Side-chain replacements in a nanobody against a Campylobacter LprI domain protein

The starting design was a nanobody modelled against a largely helical surface of the lysozyme inhibitor LprI N-terminal domain-containing protein from Campylobacter.

Target sequence: MKKIILTLSMLLTSTFAVDCDNAFIKAVVSMIDEPAPTRVDENSVITGATCENETLKTTFVINDSEDIKFSKFTKEQVDEFKRMQTEMLKEDFCSSKNPLIDKASWIYNYENGKNFTVINLTKEDCK

Starting nanobody: QWQLVESGGGLVQAGGSLRLSCTASGFTSPIVAMGWYRQTAGNEREWVAWITRGGDTDYADSVKGRFTISRDNAKNTVYLQMNSLKPEDTAVYYCAALVVHIVFLSREIYWGQGTPVTVSS

Computed backbone of the complex, before any changes:
């Protein structure tokens, strides 16, 4: 089996529009949204995805488990979650110099529907 | 282990036709789009066509009206029908698959081994 590592120069000659009407963006949204709900781990489920205002938005429900009671988090614990989760998402979001989309939002809600936190990243965050 | 298996290349006279196939298997993350690129010696790999999971297509200007990309969702296979071939179409043709991670939104392009196409005048 041959694996040809894609060079960044080949991606830079291909223009991916950051427009919600772009066919690649629509395909990504439908691929996330259509099978939802999708469990990611013991504490989180993807409930849907949309593209709005040139931002790809993925919505999650976070749930309590034996090990972690998210419903009991203080504001300080929510802020720490946001900081740590942002670092992890940023690493992957910025791993390509030619990202699929310039703006992304990860929306985390409690099981009761109240907002837990929102993480927004743009291409400017990758500098 | 993932695979992209290409077939259909060969030698053909100018004005002739060929149909390339590429079958994807073993991918652990979803494939958002598949397509074809081509490369001649000493030059950069050139985009030819894409088809998305939803069936939307696009083509390089140099092949519009002559080449048609299509897919068979059940077989996870894309085809490139190449008609009215010209000597300028002589190249190694590479299948490409665009994969996106559903949580992190990172993307990767995977490549087949390439299948040579020679168009003689």
């Amino acid at each position: 089996m041959k694996k040809i590592i894609l060079t960044l120069s080949m991606l830079l000659t291909s223009t991916f529009a950051v427009d919600c009407d772009n066919a690649f963006i629509k395909a990504v949204v439908s691929m996330i949204d259509e099978p939802a709900p999708t469990r990611v781990d013991e504490n989180s489920v993807i409930t849907g995805a949309t593209c709005e205002n040139e931002t790809l938005k993925t919505t999650f429900v976070i749930n309590d488990s034996e090990d972690i009671k998210f419903s009991k988090f203080t504001k300080e614990q929510v802020d720490e979650f946001k900081r740590m989760q942002t670092e992890m998402l940023k690493e992957d979001f910025c791993s390509s110099k030619n990202p699929l989309i310039d703006k992304a939002s990860w929306i985390y809600n409690y099981e009761n529907g109240k907002n837990f936190t929102v993480i927004n990243l743009t291409k400017e965050d990758c500098k | 282990q993932w695979q992209l298996v290409e077939s259909g290349g060969g030698l053909v006279q100018a004005g002739g036709s060929l149909r390339l196939s590429c079958t994807a298997s073993g991918f652990t993350s979803p494939i958002v789009a598949m397509g074809w690129y081509r490369q001649t010696a000493g030059n950069e790999r050139e985009w030819v066509a894409w088809i998305t999971r939803g069936g939307d297509t696009d083509y390089a200007d140099s092949v519009k009206g002559r080449f048609t990309i299509s897919r068979d969702n059940a077989k996870n296979t894309v085809y490139l029908q190449m008609n009215s071939l010209k000597p300028e179409d002589t190249a190694v043709y590479y299948c490409a698959a665009l994969v996106v991670h559903i949580v992190f939104l990172s993307r990767e392009i995977y490549w087949g081994q390439g299948t040579p196409v020679t168009v003689s005048s």

Every structure and binding outcome described here was computed, and none was measured. Residues are numbered sequentially along each chain, without an antibody numbering scheme.

The binder's CDR1 and CDR2 lay along the target helix carrying A23, F24, A27 and M31. CDR3 reached further, setting I102, V103, F104 and L105 against mostly hydrophobic side chains from the target's helices and strands, while binder R107 met the target loop around N98. The framework touched the target's N-terminal segment. Each round tested a replacement against the parent sequence, meaning the best design up to that point.

In the first round, L to V at position 98 brought a predicted loss in complex formation. Binder L98, in CDR3, had rested against target F24. A shorter valine may fail to reach that ring, but the variant could not be placed reliably on the target, so this remains an inference. Leucine was kept.

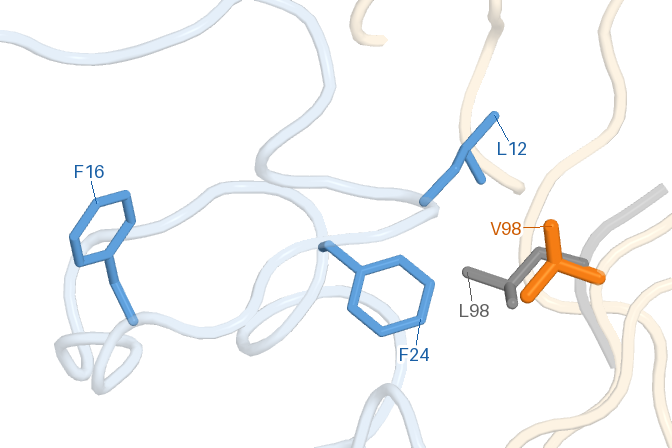
L to V at position 98 near target L12, F16 and F24, with the old side chain gray, the new one orange and target residues blue. Each close-up shows one of several predicted models, with close polar atoms joined by dashes; only those that persist from model to model count as bonds in the text.

The computed effect of V to Q at position 103 was strongly unfavorable. Binder V103 had packed against target V40 while its backbone hydrogen bonded to target W106, both strand residues. The glutamine variant gave no dependable binding geometry. Plausibly, a longer, polar side chain was costly to bury here and disturbed the backbone pairing too. Valine stayed.

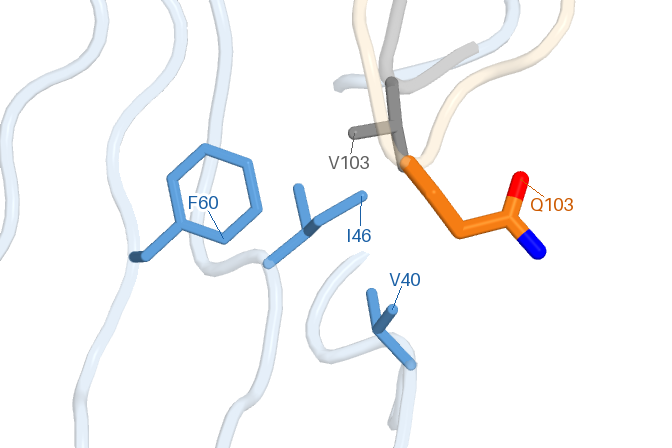
V to Q at position 103, with target V40, I46 and F60.

Following G to L at position 54, the modelled complex showed greatly improved binding. The CDR2 glycine had made no consistent contact, whereas leucine lay against K26, A27 and S30 on the target helix. The binder also shifted, and its R53 gained packing with target A27, a hydrogen bond to S30 and a salt bridge to E34. Binder R107 and W111 lost contact with target L100 and M10, respectively. The added nonpolar surface and the neighboring polar bonds probably both contributed. This variant became the parent sequence.

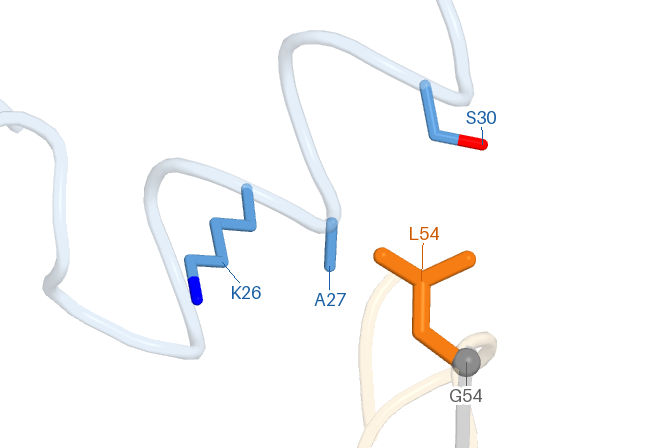
G to L at position 54, with target K26, A27 and S30.

D to E at position 56 was predicted to make little difference to binding. Both acids touched target A23, and the longer glutamate also formed a salt bridge to target K26, while binder R107 lost contact with target L12. Surface salt bridges compete with water and often yield little, which may apply here. Aspartate was retained.

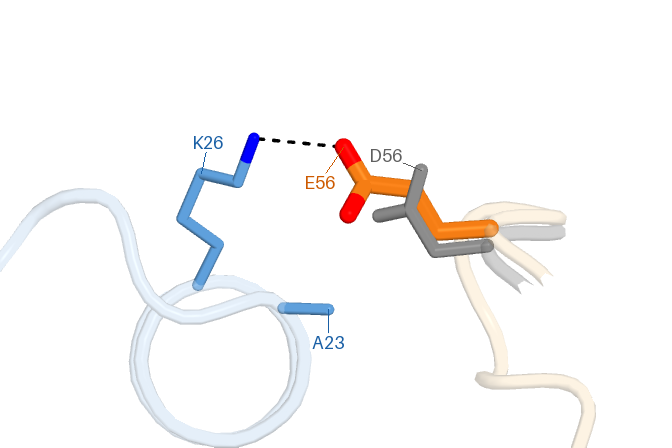
D to E at position 56, with target A23 and K26.

For I to P at position 102, the predicted consequence was a gain in complex formation. Isoleucine had contacted target I32 and I46, while proline sat against target M31. That exchange alone does not explain the gain, although proline restricts the backbone and may have held CDR3 in a suitable shape. The replacement was carried forward.

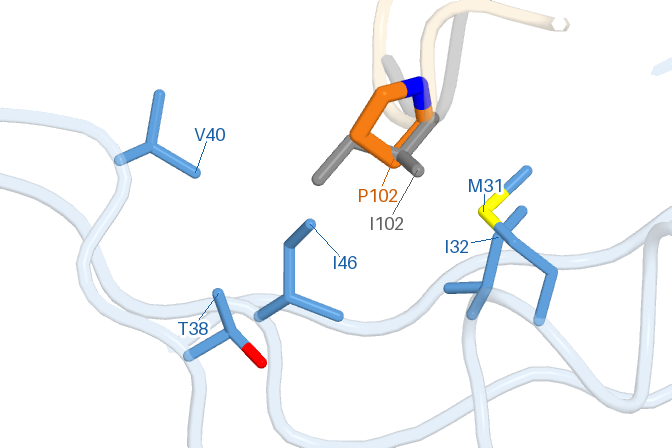
I to P at position 102, with target M31, I32 and I46.

The modelled effect of R to E at position 107 was favorable. In the parent sequence, arginine had lain against target L12, K97 and P99, with a backbone-to-backbone hydrogen bond to K97. Glutamate instead packed against target S96, P99, L100 and I101, made a backbone hydrogen bond to S96, and hydrogen bonded to the main chain of L100 and I101. A carboxylate can accept hydrogen bonds from backbone NH groups, as arginine's side chain cannot, which probably suited this loop. Binder Y37 and F104 lost contact with target L8 and M88, respectively. Glutamate entered the parent sequence.

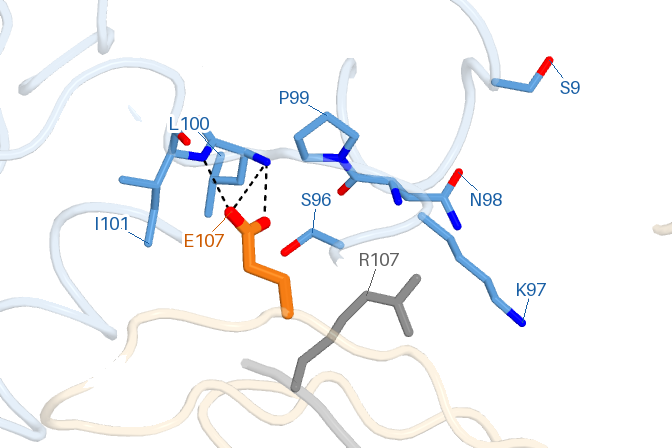
R to E at position 107, with the target loop from S96 to I101.

After D to S at position 56, predicted binding was essentially unchanged. Serine only grazed target A23, against which aspartate had packed. Together with the glutamate result, this suggested that neither charge nor reach mattered much here. The parent sequence stood.

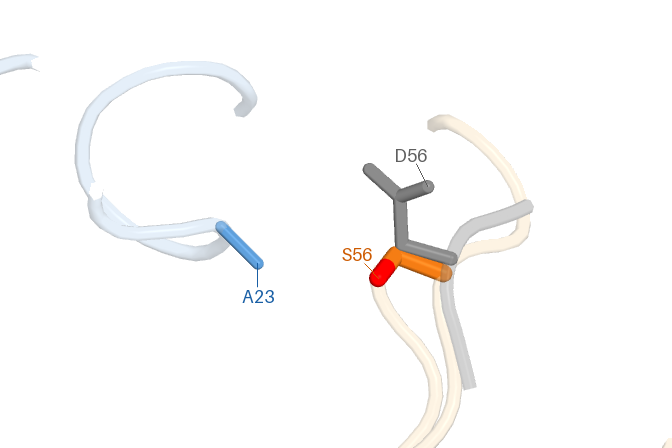
D to S at position 56, with target A23.

I to T at position 109 probably made no difference to binding, judging by the prediction. Neither side chain engaged the target consistently, so the added polarity had little to disturb. Isoleucine remained.

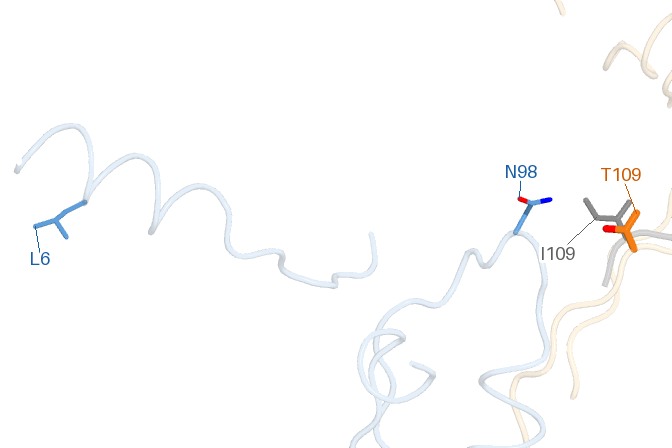
I to T at position 109, with target L6 and N98.

D to E at position 58 had no clear consequence for modelled complex formation. Aspartate made no lasting contact from this CDR2 position, and an extra methylene did not supply one. The replacement was set aside.

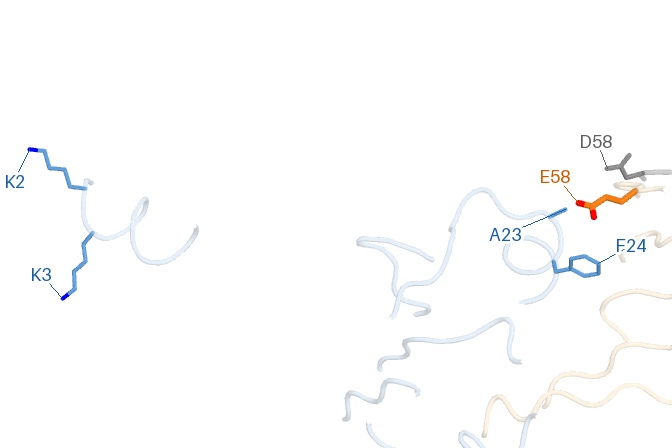
D to E at position 58, with target K2, K3, A23 and F24.

The predicted effect of P to F at position 30 was neutral. The CDR1 proline had rested on target M31, which phenylalanine only brushed. Binder R53 lost its hydrogen bonds to target S30 and its salt bridge to E34, while binder F104 regained target M88. Either these changes offset each other, or the polar bonds of R53 were worth less than they looked. Proline was kept.

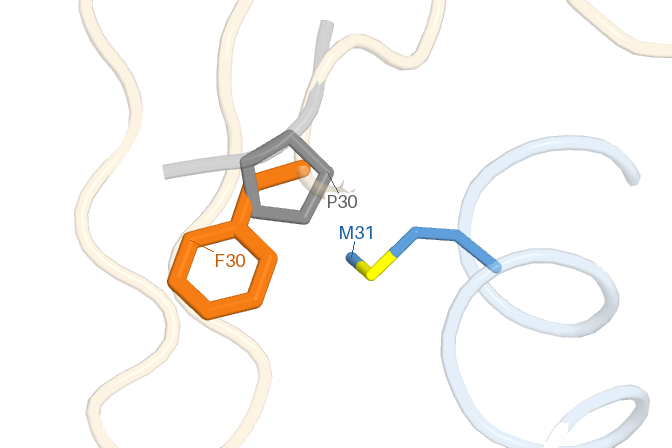
P to F at position 30, with target M31.

Following Y to F at position 59, the computed complex bound about as well as before. Neither ring at this CDR2 position held a target contact, so the hydroxyl appeared dispensable. Binder F104 again picked up target M88, without evident benefit, and tyrosine stayed.

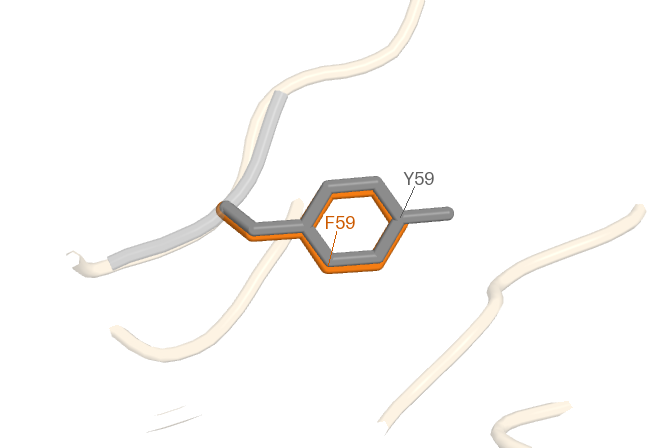
Y to F at position 59, with no target residue near enough to draw.

E to Y at position 107 was predicted to impair binding. Tyrosine packed against target N98 and P99 but lost glutamate's hydrogen bonds to S96, L100 and I101. The binder shifted, bringing its Y37 and W50 onto target L11 and its F104 onto target M88. That extra packing apparently could not replace a carboxylate fitted to the loop backbone. Glutamate was retained.

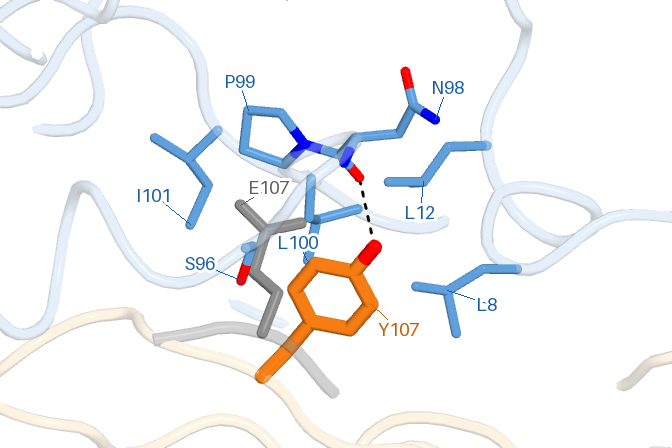
E to Y at position 107, with target S96, N98, P99, L100 and I101.

H to D at position 101 produced no appreciable change in predicted complex formation. Although within CDR3, neither residue made steady contact with the target, which may be why the new charge was tolerated. Histidine remained.

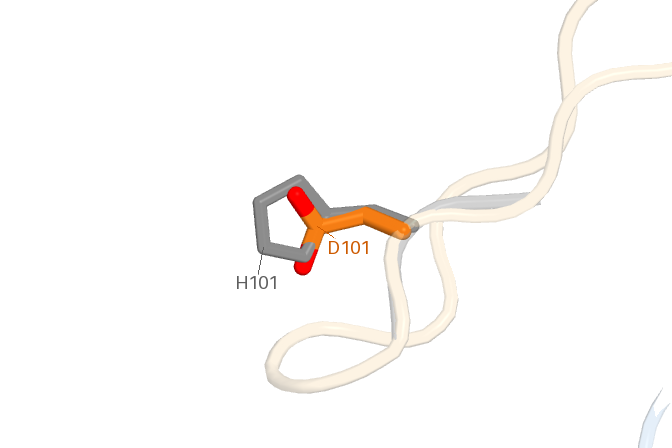
H to D at position 101, with no target residue close enough to show.

The computed effect of E to D at position 107 was negligible. Aspartate kept the hydrogen bonds to target S96 and L100 and the packing with P99 and L100. It no longer reached I101 or packed against S96, and binder S106 lost target D92. The shorter acid seemed to preserve enough of the loop interaction, supporting the idea that the carboxylate mattered most. The parent sequence kept glutamate.

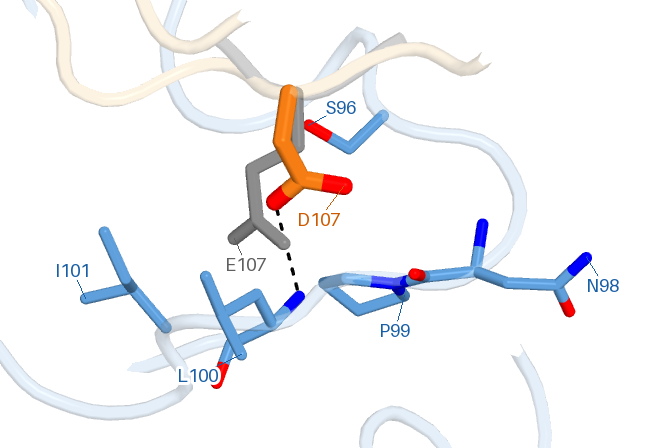
E to D at position 107, with target S96, P99, L100 and I101.

After Y to Q at position 59, modelled binding stayed much the same. Glutamine, like tyrosine, had no persistent target contact, though binder F104 regained target M88. Even the aromatic ring seemed unnecessary for the interface. The replacement was not adopted.

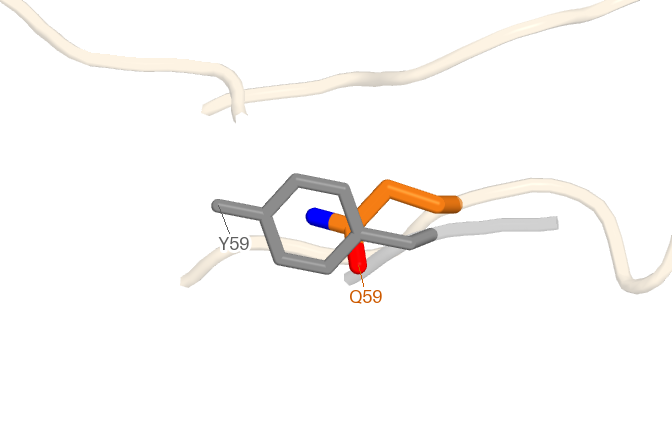
Y to Q at position 59, with no target residue within drawing distance.

D to L at position 58 made little difference to expected binding. Unlike aspartate, leucine reached target F16 and F24, and binder W47, F104 and I109 gained target L11, M88 and L8, respectively. However, binder V32 lost target A27, and binder E107 lost its hydrogen bond and packing with target S96. The gains and losses may have cancelled, and aspartate stayed.

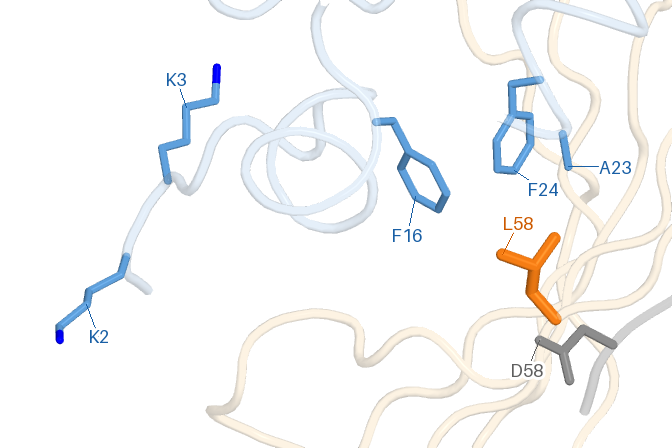
D to L at position 58, with target F16, A23 and F24.

F to L at position 104 left predicted complex formation about level. Leucine kept the contact with target D92 but gave up L89, while binder V103 gained target I46. A smaller hydrophobic side chain apparently sufficed, though the parent sequence retained phenylalanine.

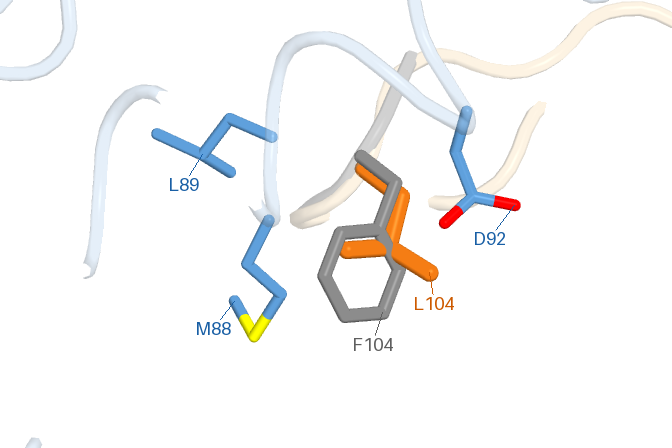
F to L at position 104, with target M88, L89 and D92.

The modelled effect of L to I at position 105 was neutral. Isoleucine preserved leucine's contacts with target L56, I101 and W106 and added F93, while binder E107 stopped packing against target S96. This hydrophobic site seemed to accept either shape, and leucine was kept.

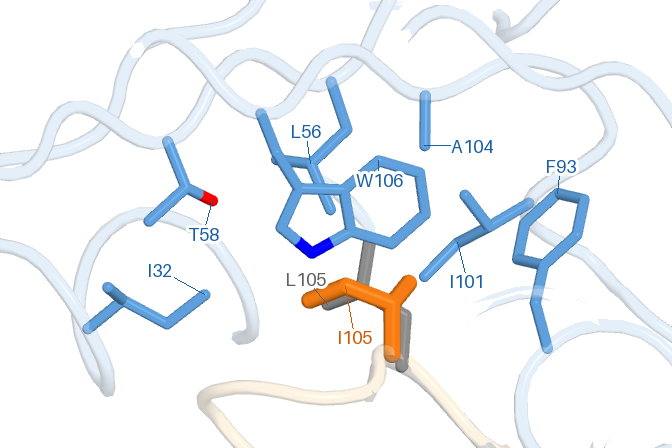
L to I at position 105, with target L56, F93, I101 and W106.

The best design overall combined G to L at position 54, I to P at position 102 and R to E at position 107. Its predicted binding was far better than the starting design's, and its interface was modelled with confidence.

Final nanobody: QWQLVESGGGLVQAGGSLRLSCTASGFTSPIVAMGWYRQTAGNEREWVAWITRLGDTDYADSVKGRFTISRDNAKNTVYLQMNSLKPEDTAVYYCAALVVHPVFLSEEIYWGQGTPVTVSS

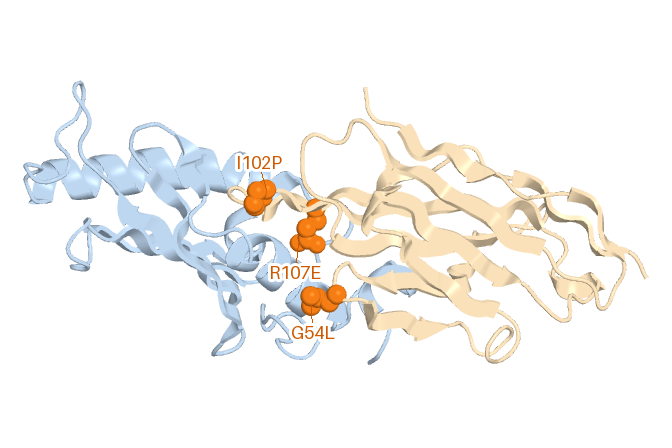
The whole final complex, with the target pale blue, the binder pale orange and the side chains that differ from the start as orange spheres.

The predictions favored a binder that held the target's helix, strands and loop together. Along the target helix from A23 to E34, they preferred leucine over glycine at binder position 54, and leucine over valine at position 98, beside target F24. In CDR3 they favored proline at 102, followed by a nonpolar valine at 103 against the target strands and hydrophobic side chains at 104 and 105, where conservative replacements were tolerated. At binder position 107, they favored either acidic residue, hydrogen bonded to the backbone of the target loop around L100.

The choices to avoid, by these predictions, were shortening binder L98 to valine, putting polar glutamine at 103, and presenting arginine or tyrosine at 107. Binder positions 30, 56, 58, 59, 101 and 109 accepted the replacements tried without benefit, even where a new salt bridge or extra packing appeared.